# Side-chain changes in a helical minibinder against YoeB

The target was a putative mRNA interferase, YoeB, from Bacteroidota. The sequence used may represent one domain of the protein.

Target sequence: MEVIYSEKAQKDREFWKKSGNKAIMNKISALIEDIQLHPYEGLGKPEQLKHQLSGRWSRRINKEHRIIYKVTEENTIEILDILSLKGHYE

The site comprised a helical stretch from Lys22 to Leu37 and the following loop, from His38 to Lys45. It combined nonpolar side chains (Ala23, Ala30, Leu37 and Leu43) with polar ones (Asn26 and Ser29), acids (Glu33, Asp34 and Glu41) and several lysines. The starting design, a 94-residue minibinder, faced this surface with its first and third helices.

Starting design: MRFREKLSRQFRQLAHIFRFLFYRYSRYNSRRARRFYSRLQRRMQQQRERLYQQLEQGGSDEEIEDPFEDILEEMMNEFNEFMEEEEKRRKKKQ

Here is the predicted structure of the unmutated complex.
Amino acid sequence: MEVIYSEKAQKDREFWKKSGNKAIMNKISALIEDIQLHPYEGLGKPEQLKHQLSGRWSRRINKEHRIIYKVTEENTIEILDILSLKGHYE
Amino acid sequence: MRFREKLSRQFRQLAHIFRFLFYRYSRYNSRRARRFYSRLQRRMQQQRERLYQQLEQGGSDEEIEDPFEDILEEMMNEFNEFMEEEEKRRKKKQ
């Protein structure tokens, strides 16, 4: 499936890249690859968010951070947020 | 109990992810990278067997997600440590 990044996710990606935290970048890359193969199951404890009208899902990067994404009507993965904090959903 | 099917699927996904990560980062197909990947694969199989035995001995507690995520985190840490050591070696040789 094709992956696109929202404006927020692009900024988050650049934040992690500039941070120099290769461990988190590797985990993000692994999770995005997994999302592309099976967006509703797999690694990182996939969970559908409370606001089901948006169709948003999460994957755990670590204890503090999540990847927030959705599957569009065109069967494209839209990465919405890569810096989302545990317990703080936007 | 269908936890065996779920566990097998989860470990196949785990194996795919590490193949993806090694493919992405192993443009130099070094002997050390191949040996580390082999060790990682063996550890993955050992963790799978350990979890099978744990679930069969304790019965089904209906949850395998948390133990599997702990294994994922541990193996990601090993991968990241290996990559960090390889980067240090490359810088020293430059």
């Amino acid at each position: 499936m094709e992956v696109i990044y929202s404006e927020k996710a692009q900024k988050d990606r650049e934040f992690w890249k500039k941070s120099g935290n290769k461990a988190i970048m590797n985990k993000i890359s692994a999770l995005i690859e997994d999302i592309q193969l099976h967006p509703y199951e797999g690694l990182g404890k996939p969970e559908q968010l409370k606001h089901q009208l948006s169709g948003r899902w999460s994957r755990r990067i670590n204890k503090e951070h999540r990847i927030i994404y959705k599957v569009t009507e065109e069967n494209t993965i839209e990465i919405l947020d890569i810096l989302s904090l545990k317990g703080h959903y936007e | 109990m269908r936890f065996r099917e779920k566990l097998s699927r989860q470990f196949r996904q785990l194996a795919h992810i590490f193949r993806f990560l090694f493919y992405r980062y192993s443009r130099y197909n070094s002997r050390r990278a191949r040996r580390f990947y082999s060790r990682l694969q063996r550890r993955m199989q050992q963790q799978r067997e350990r979890l099978y035995q744990q679930l069969e001995q304790g019965g089904s507690d209906e949850e395998i997600e948390d133990p599997f995520e702990d294994i994922l985190e541990e193996m990601m840490n090993e991968f990241n440590e290996f990559m960090e050591e390889e980067e240090k070696r490359r810088k020293k040789k430059q």

Binding was never measured, and all structures and outcomes below were computed. A script chose the swaps, and each candidate was made from, and compared with, the best design so far.

## 1. Q13L and I17Y

With Q13L and I17Y in the first helix, the candidate was predicted to bind far worse. Binder Gln13 had rested against target His38, while Ile17 had fitted among target Ala30, Glu33, Asp34 and Leu43. No reliable binding arrangement remained. A bulky tyrosine may have crowded that space, but its effect could not be separated from the leucine's.

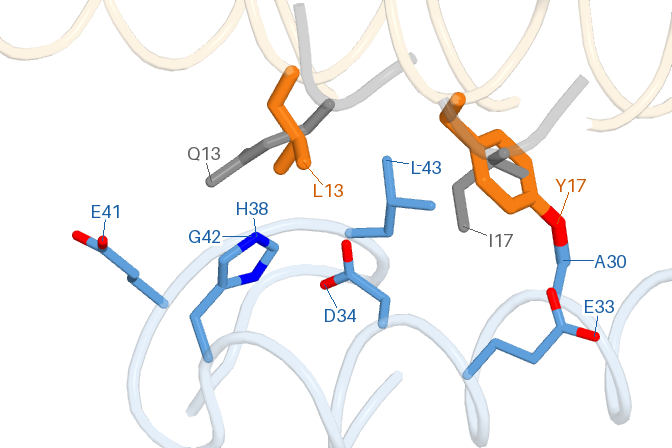
Q13L and I17Y near target Ala30, Glu33, His38 and Leu43, with old side chains in gray, new ones in orange and target residues in blue. Dashes in these pictures mark polar contacts in a single prediction; the text counts only contacts that most of the models share.

## 2. N80A

The swap N80A, in the third helix, was predicted to destabilize the complex severely. Binder Asn80 had touched target Ala23 and formed a hydrogen bond with target Asn26. Alanine's methyl group cannot form such a bond, which may explain why the binder's placement became uncertain.

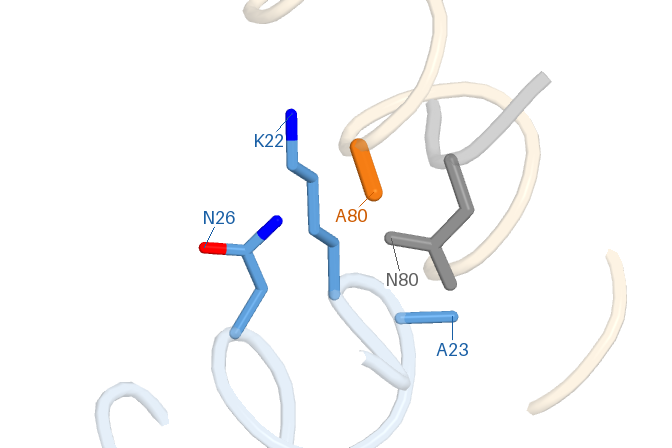
N80A beside target Lys22, Ala23 and Asn26.

## 3. D66T and E69D

Together, D66T and E69D were expected to hurt binding. In the third helix, Asp66 had formed a salt bridge with target Lys45, and Glu69 had lain against target Gly44 and Lys45, hydrogen bonding to the glycine's backbone. Threonine removed a charge and aspartate shortened the reach of another. Either could have loosened the hold on the loop, and the candidate had no dependable docking position.

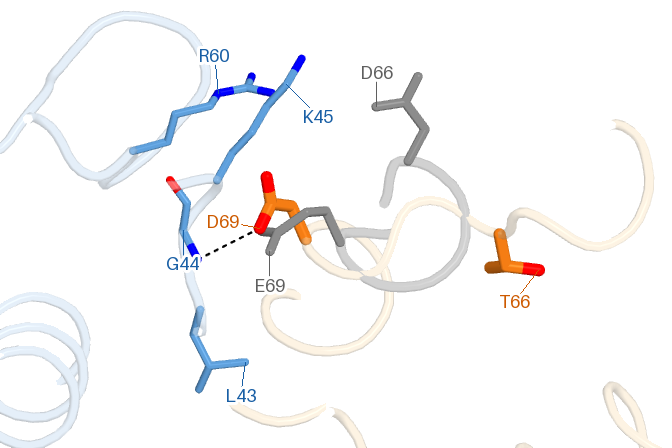
D66T and E69D near target Gly44, Lys45 and Arg60.

## 4. R9K and Y25S

Combining R9K and Y25S in the first helix left predicted binding about the same. Lys9 preserved Arg9's salt bridge with target Glu41, suggesting that either positive side chain could serve. Ser25 made no lasting contact, whereas Tyr25 had packed against and hydrogen bonded to target Asn26. That contact appeared dispensable in this pairing, although neither swap was kept.

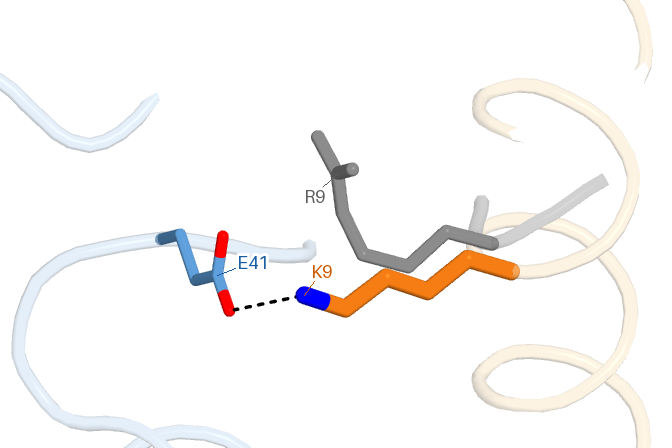
R9K next to target Glu41.

## 5. E73D

The candidate carrying E73D was predicted to bind about as well as before. Glu73, in the third helix, had no persistent partner on the target, while the shorter Asp73 formed a salt bridge with target Lys27. Exposed ion pairs often gain little over contact with water, which may explain the absence of a benefit. The swap was not retained.

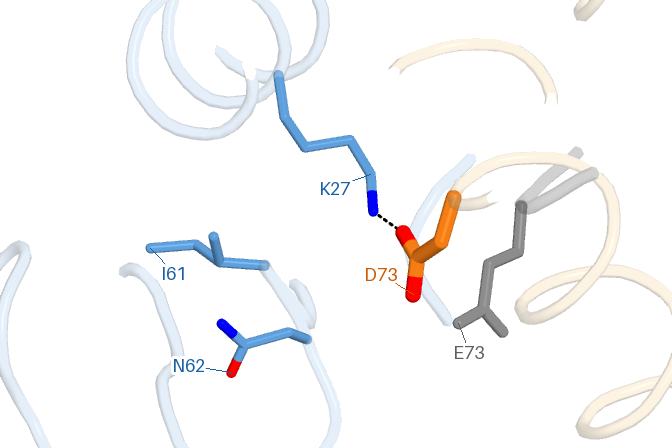
E73D with target Lys27, Ile61 and Asn62.

## 6. R24Q

A large loss of binding was predicted for R24Q. From the first helix, Arg24 had formed a hydrogen bond with target Ser29, and with glutamine the binder could not be placed reliably. Glutamine can also donate hydrogen bonds, but it is shorter and neutral, so arginine's reach or charge probably mattered.

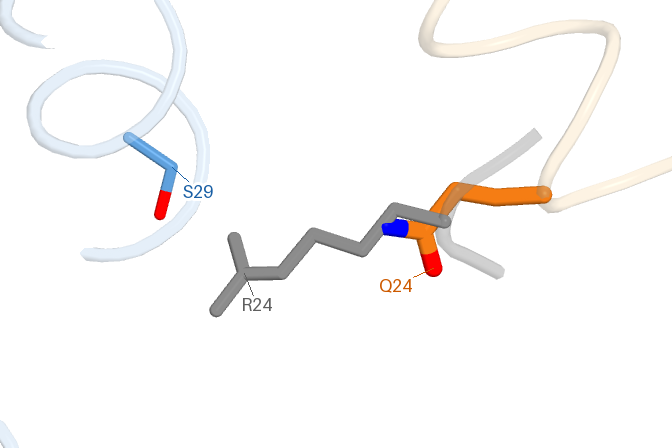
R24Q near target Ser29, with the variant overlaid on the earlier design's pose.

## 7. F79S

F79S was expected to hurt greatly. Phe79, in the third helix, had only grazed target Asn26, yet the serine variant had no well-defined binding position. So light a contact hardly explained the result. The aromatic ring may instead have supported the packing of the binder's own helices.

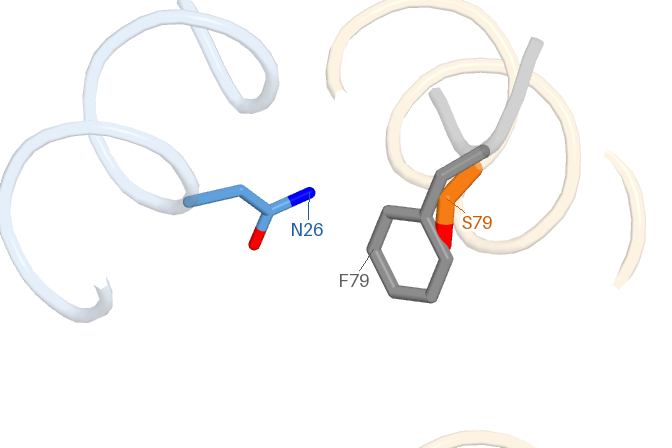
F79S near target Asn26, with the variant superimposed on the earlier design's pose.

## 8. R9L

With R9L, the binder was predicted to bind worse. Leucine could not replace Arg9's salt bridge to target Glu41, and the modelled arrangement became unreliable. Since lysine had been tolerated in candidate 4, positive charge seemed to be the useful property at this position.

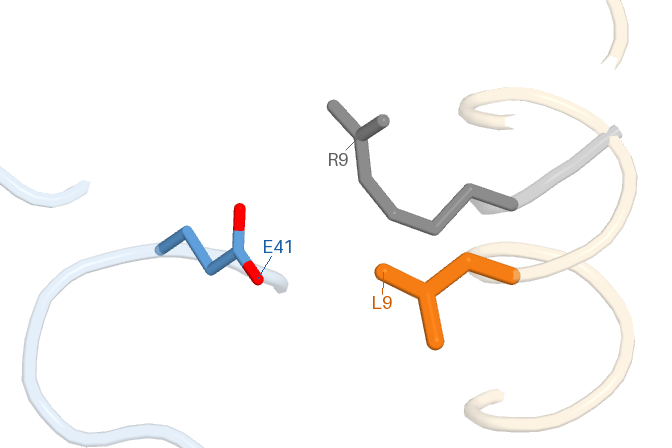
R9L beside target Glu41.

## 9. Q13E

Introducing Q13E was predicted to destabilize the complex greatly. Binder Gln13 had packed against target His38, but no trustworthy arrangement emerged with glutamate. The two side chains are similar in size, which pointed to charge: the new acid may have been repelled by nearby target Asp34 and Glu41.

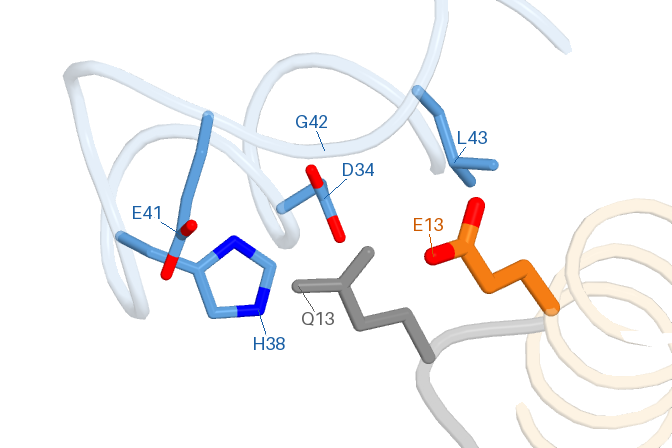
Q13E among target Asp34, His38, Glu41 and Leu43.

## 10. E69R

The charge reversal E69R was expected to hurt binding severely. Glu69 had lain along target Gly44 and Lys45 and bonded to the loop's backbone, whereas the arginine variant lacked a convincing placement. Arginine cannot accept a hydrogen bond as a carboxylate does, and its charge was probably unwelcome beside Lys45.

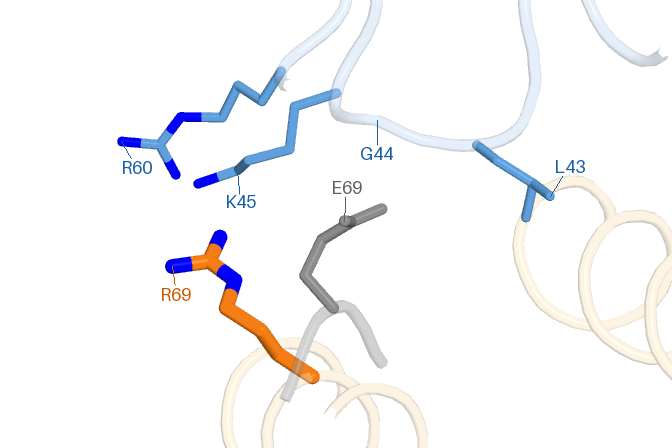
E69R near target Gly44, Lys45 and Arg60, with the variant laid over the earlier design's pose.

## 11. N80S

The N80S candidate was predicted to bind worse, though the loss was smaller than with alanine. Its position on the target was again uncertain. Serine retains a polar group but may be too short to reproduce Asn80's hydrogen bond to target Asn26 and its packing against Ala23. After this candidate, the starting design was still the best design so far.

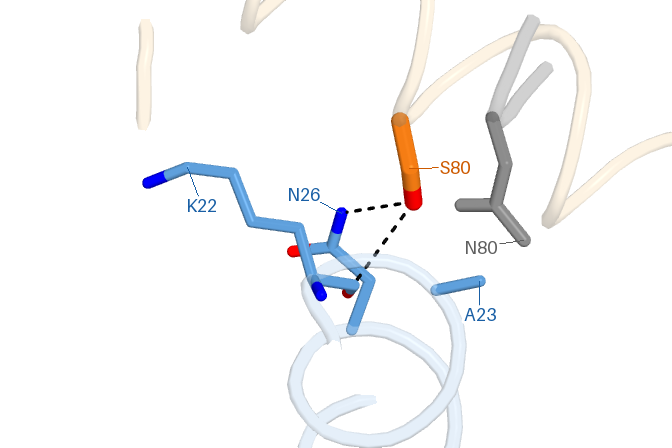
N80S facing target Ala23 and Asn26.

## 12. I17A and E84D

With I17A in the first helix and E84D in the third, the candidate was predicted to bind far better. Ala17 only brushed target Ala30 and Leu43, giving up Ile17's contacts with Glu33 and Asp34. Position 84 had no steady contact with the target before or after. Elsewhere, binder Leu14 now packed against target Leu43, and Glu69 gained a hydrogen bond to the backbone of target Lys45.

A smaller residue at position 17 may have let the helices settle more snugly against the loop. Neither swap was tested alone, however, so neither could take the credit. Both were carried forward in the new best design so far.

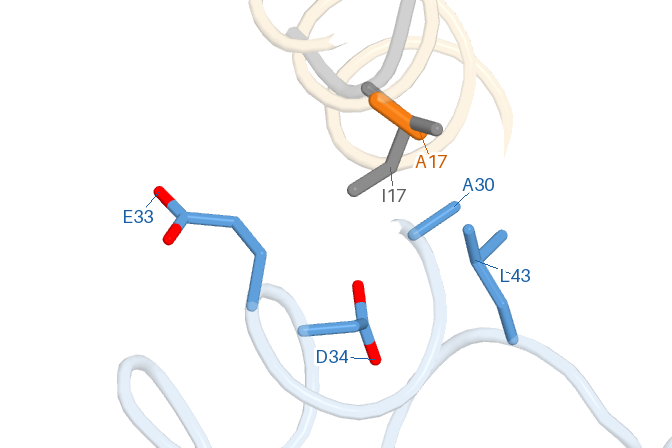
I17A opposite target Ala30, Glu33, Asp34 and Leu43.

## 13. Q13A and M83Q

Adding Q13A and M83Q was predicted to destabilize the complex severely, and no reliable docking was found. Binder Gln13 had touched target His38, while Met83, in the third helix, had made no sustained contact with the target. This candidate alone could not show which swap was responsible, and it was set aside.

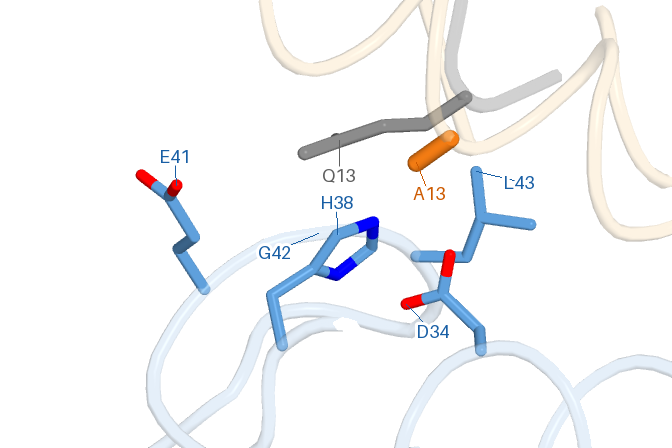
Q13A near target Asp34, His38, Glu41 and Leu43.

## 14. Q13A

On its own, Q13A was expected to help binding. Ala13 packed against target Leu43 in place of glutamine's contact with His38, and binder Leu72 recovered a contact with Leu43 seen in the starting design. A small nonpolar side chain plausibly allowed closer packing around this leucine, without the charge that glutamate had brought. The swap was kept in the best design so far.

The comparison also implicated M83Q in the preceding loss. Contacts with the target did not explain this, although methionine may have supported the binder's fold.

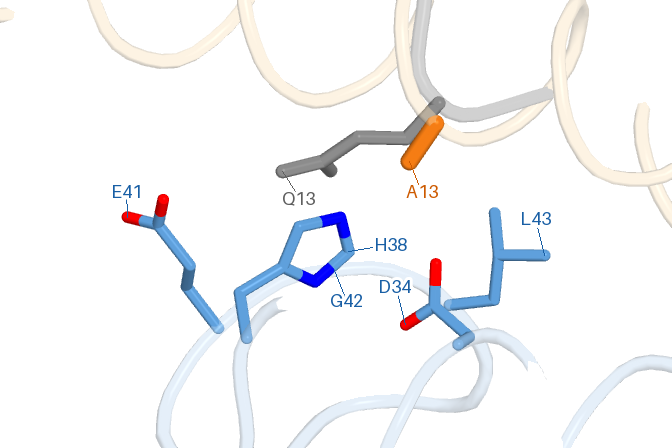
Q13A with target His38, Glu41, Gly42 and Leu43.

## 15. M76L and N80A

Far worse binding was predicted for M76L combined with N80A. In the third helix, Met76 had rested on target Asn26 and Lys27, next to Asn80's contacts with Ala23 and Asn26. The variant could not be positioned with confidence. N80A had already been very damaging in the starting design and might account for the whole loss, so the effect of leucine remained unknown.

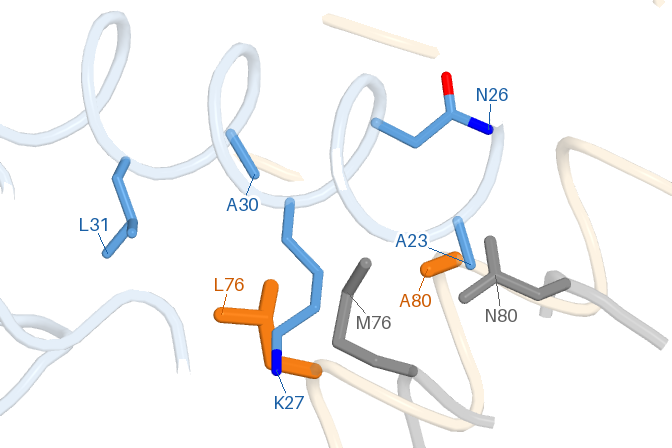
M76L and N80A near target Ala23, Asn26 and Lys27.

## 16. G59V

G59V was predicted to destabilize the complex greatly, leaving its geometry uncertain. Gly59 lay in a binder loop and had no steady contact with the target, so the interface offered no explanation. Glycine permits backbone angles that branched valine does not, and the swap may have disturbed the turn leading toward the third helix.

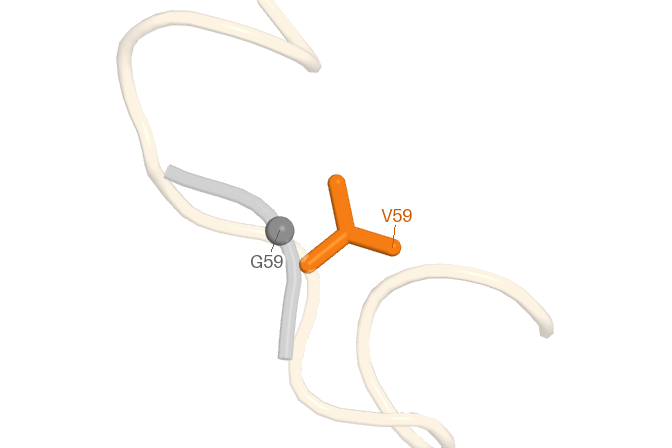
G59V, with no target residue close enough to be drawn.

## The resulting design and the needs of the site

The best design overall was candidate 14, which carried Q13A, I17A and E84D. It was predicted to bind far better than the starting design, with a confidently modelled interface.

Final design: MRFREKLSRQFRALAHAFRFLFYRYSRYNSRRARRFYSRLQRRMQQQRERLYQQLEQGGSDEEIEDPFEDILEEMMNEFNEFMDEEEKRRKKKQ

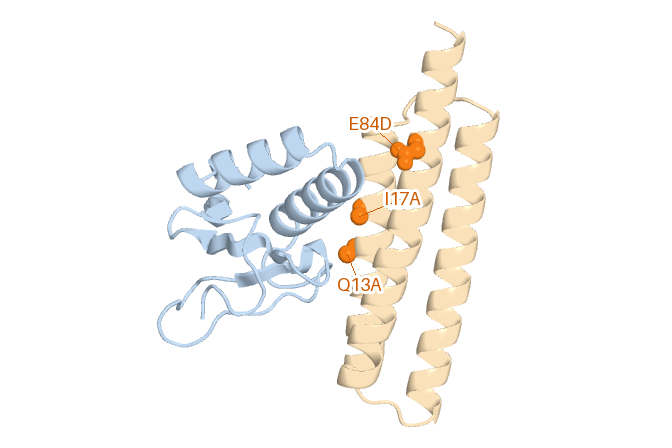
The whole final complex, with the target in pale blue, the binder in pale orange and side chains that differ from the start as orange spheres.

The predictions favored nonpolar packing around target Leu43, supplied by binder Ala13, Leu14, Phe68 and Leu72. Alanine was preferred to glutamine at position 13, and a small residue at position 17 was favored in combination with Asp84. Along the target helix, binder His16 and Phe20 covered Glu33, Leu21 met Asn26 and Ala30, and Met76 lay on Asn26 and Lys27, although their individual contributions were not isolated.

Around this packing, the predictions favored a positive residue at binder position 9 for target Glu41, arginine at 24 for Ser29, and asparagine at 80 for Asn26. Acidic Asp66 and Glu69 suited the loop at Gly44 and Lys45, and the final model also paired binder Glu87 with target Lys22.

The predictions argued against an acid at binder position 13, a positive charge at 69, leucine at 9, and shorter side chains at 24 or 80. Tyrosine at 17 with leucine at 13 was also disfavored. Finally, they favored preserving Gly59, Phe79 and Met83, which had little or no contact with the target but may have held the binder in shape.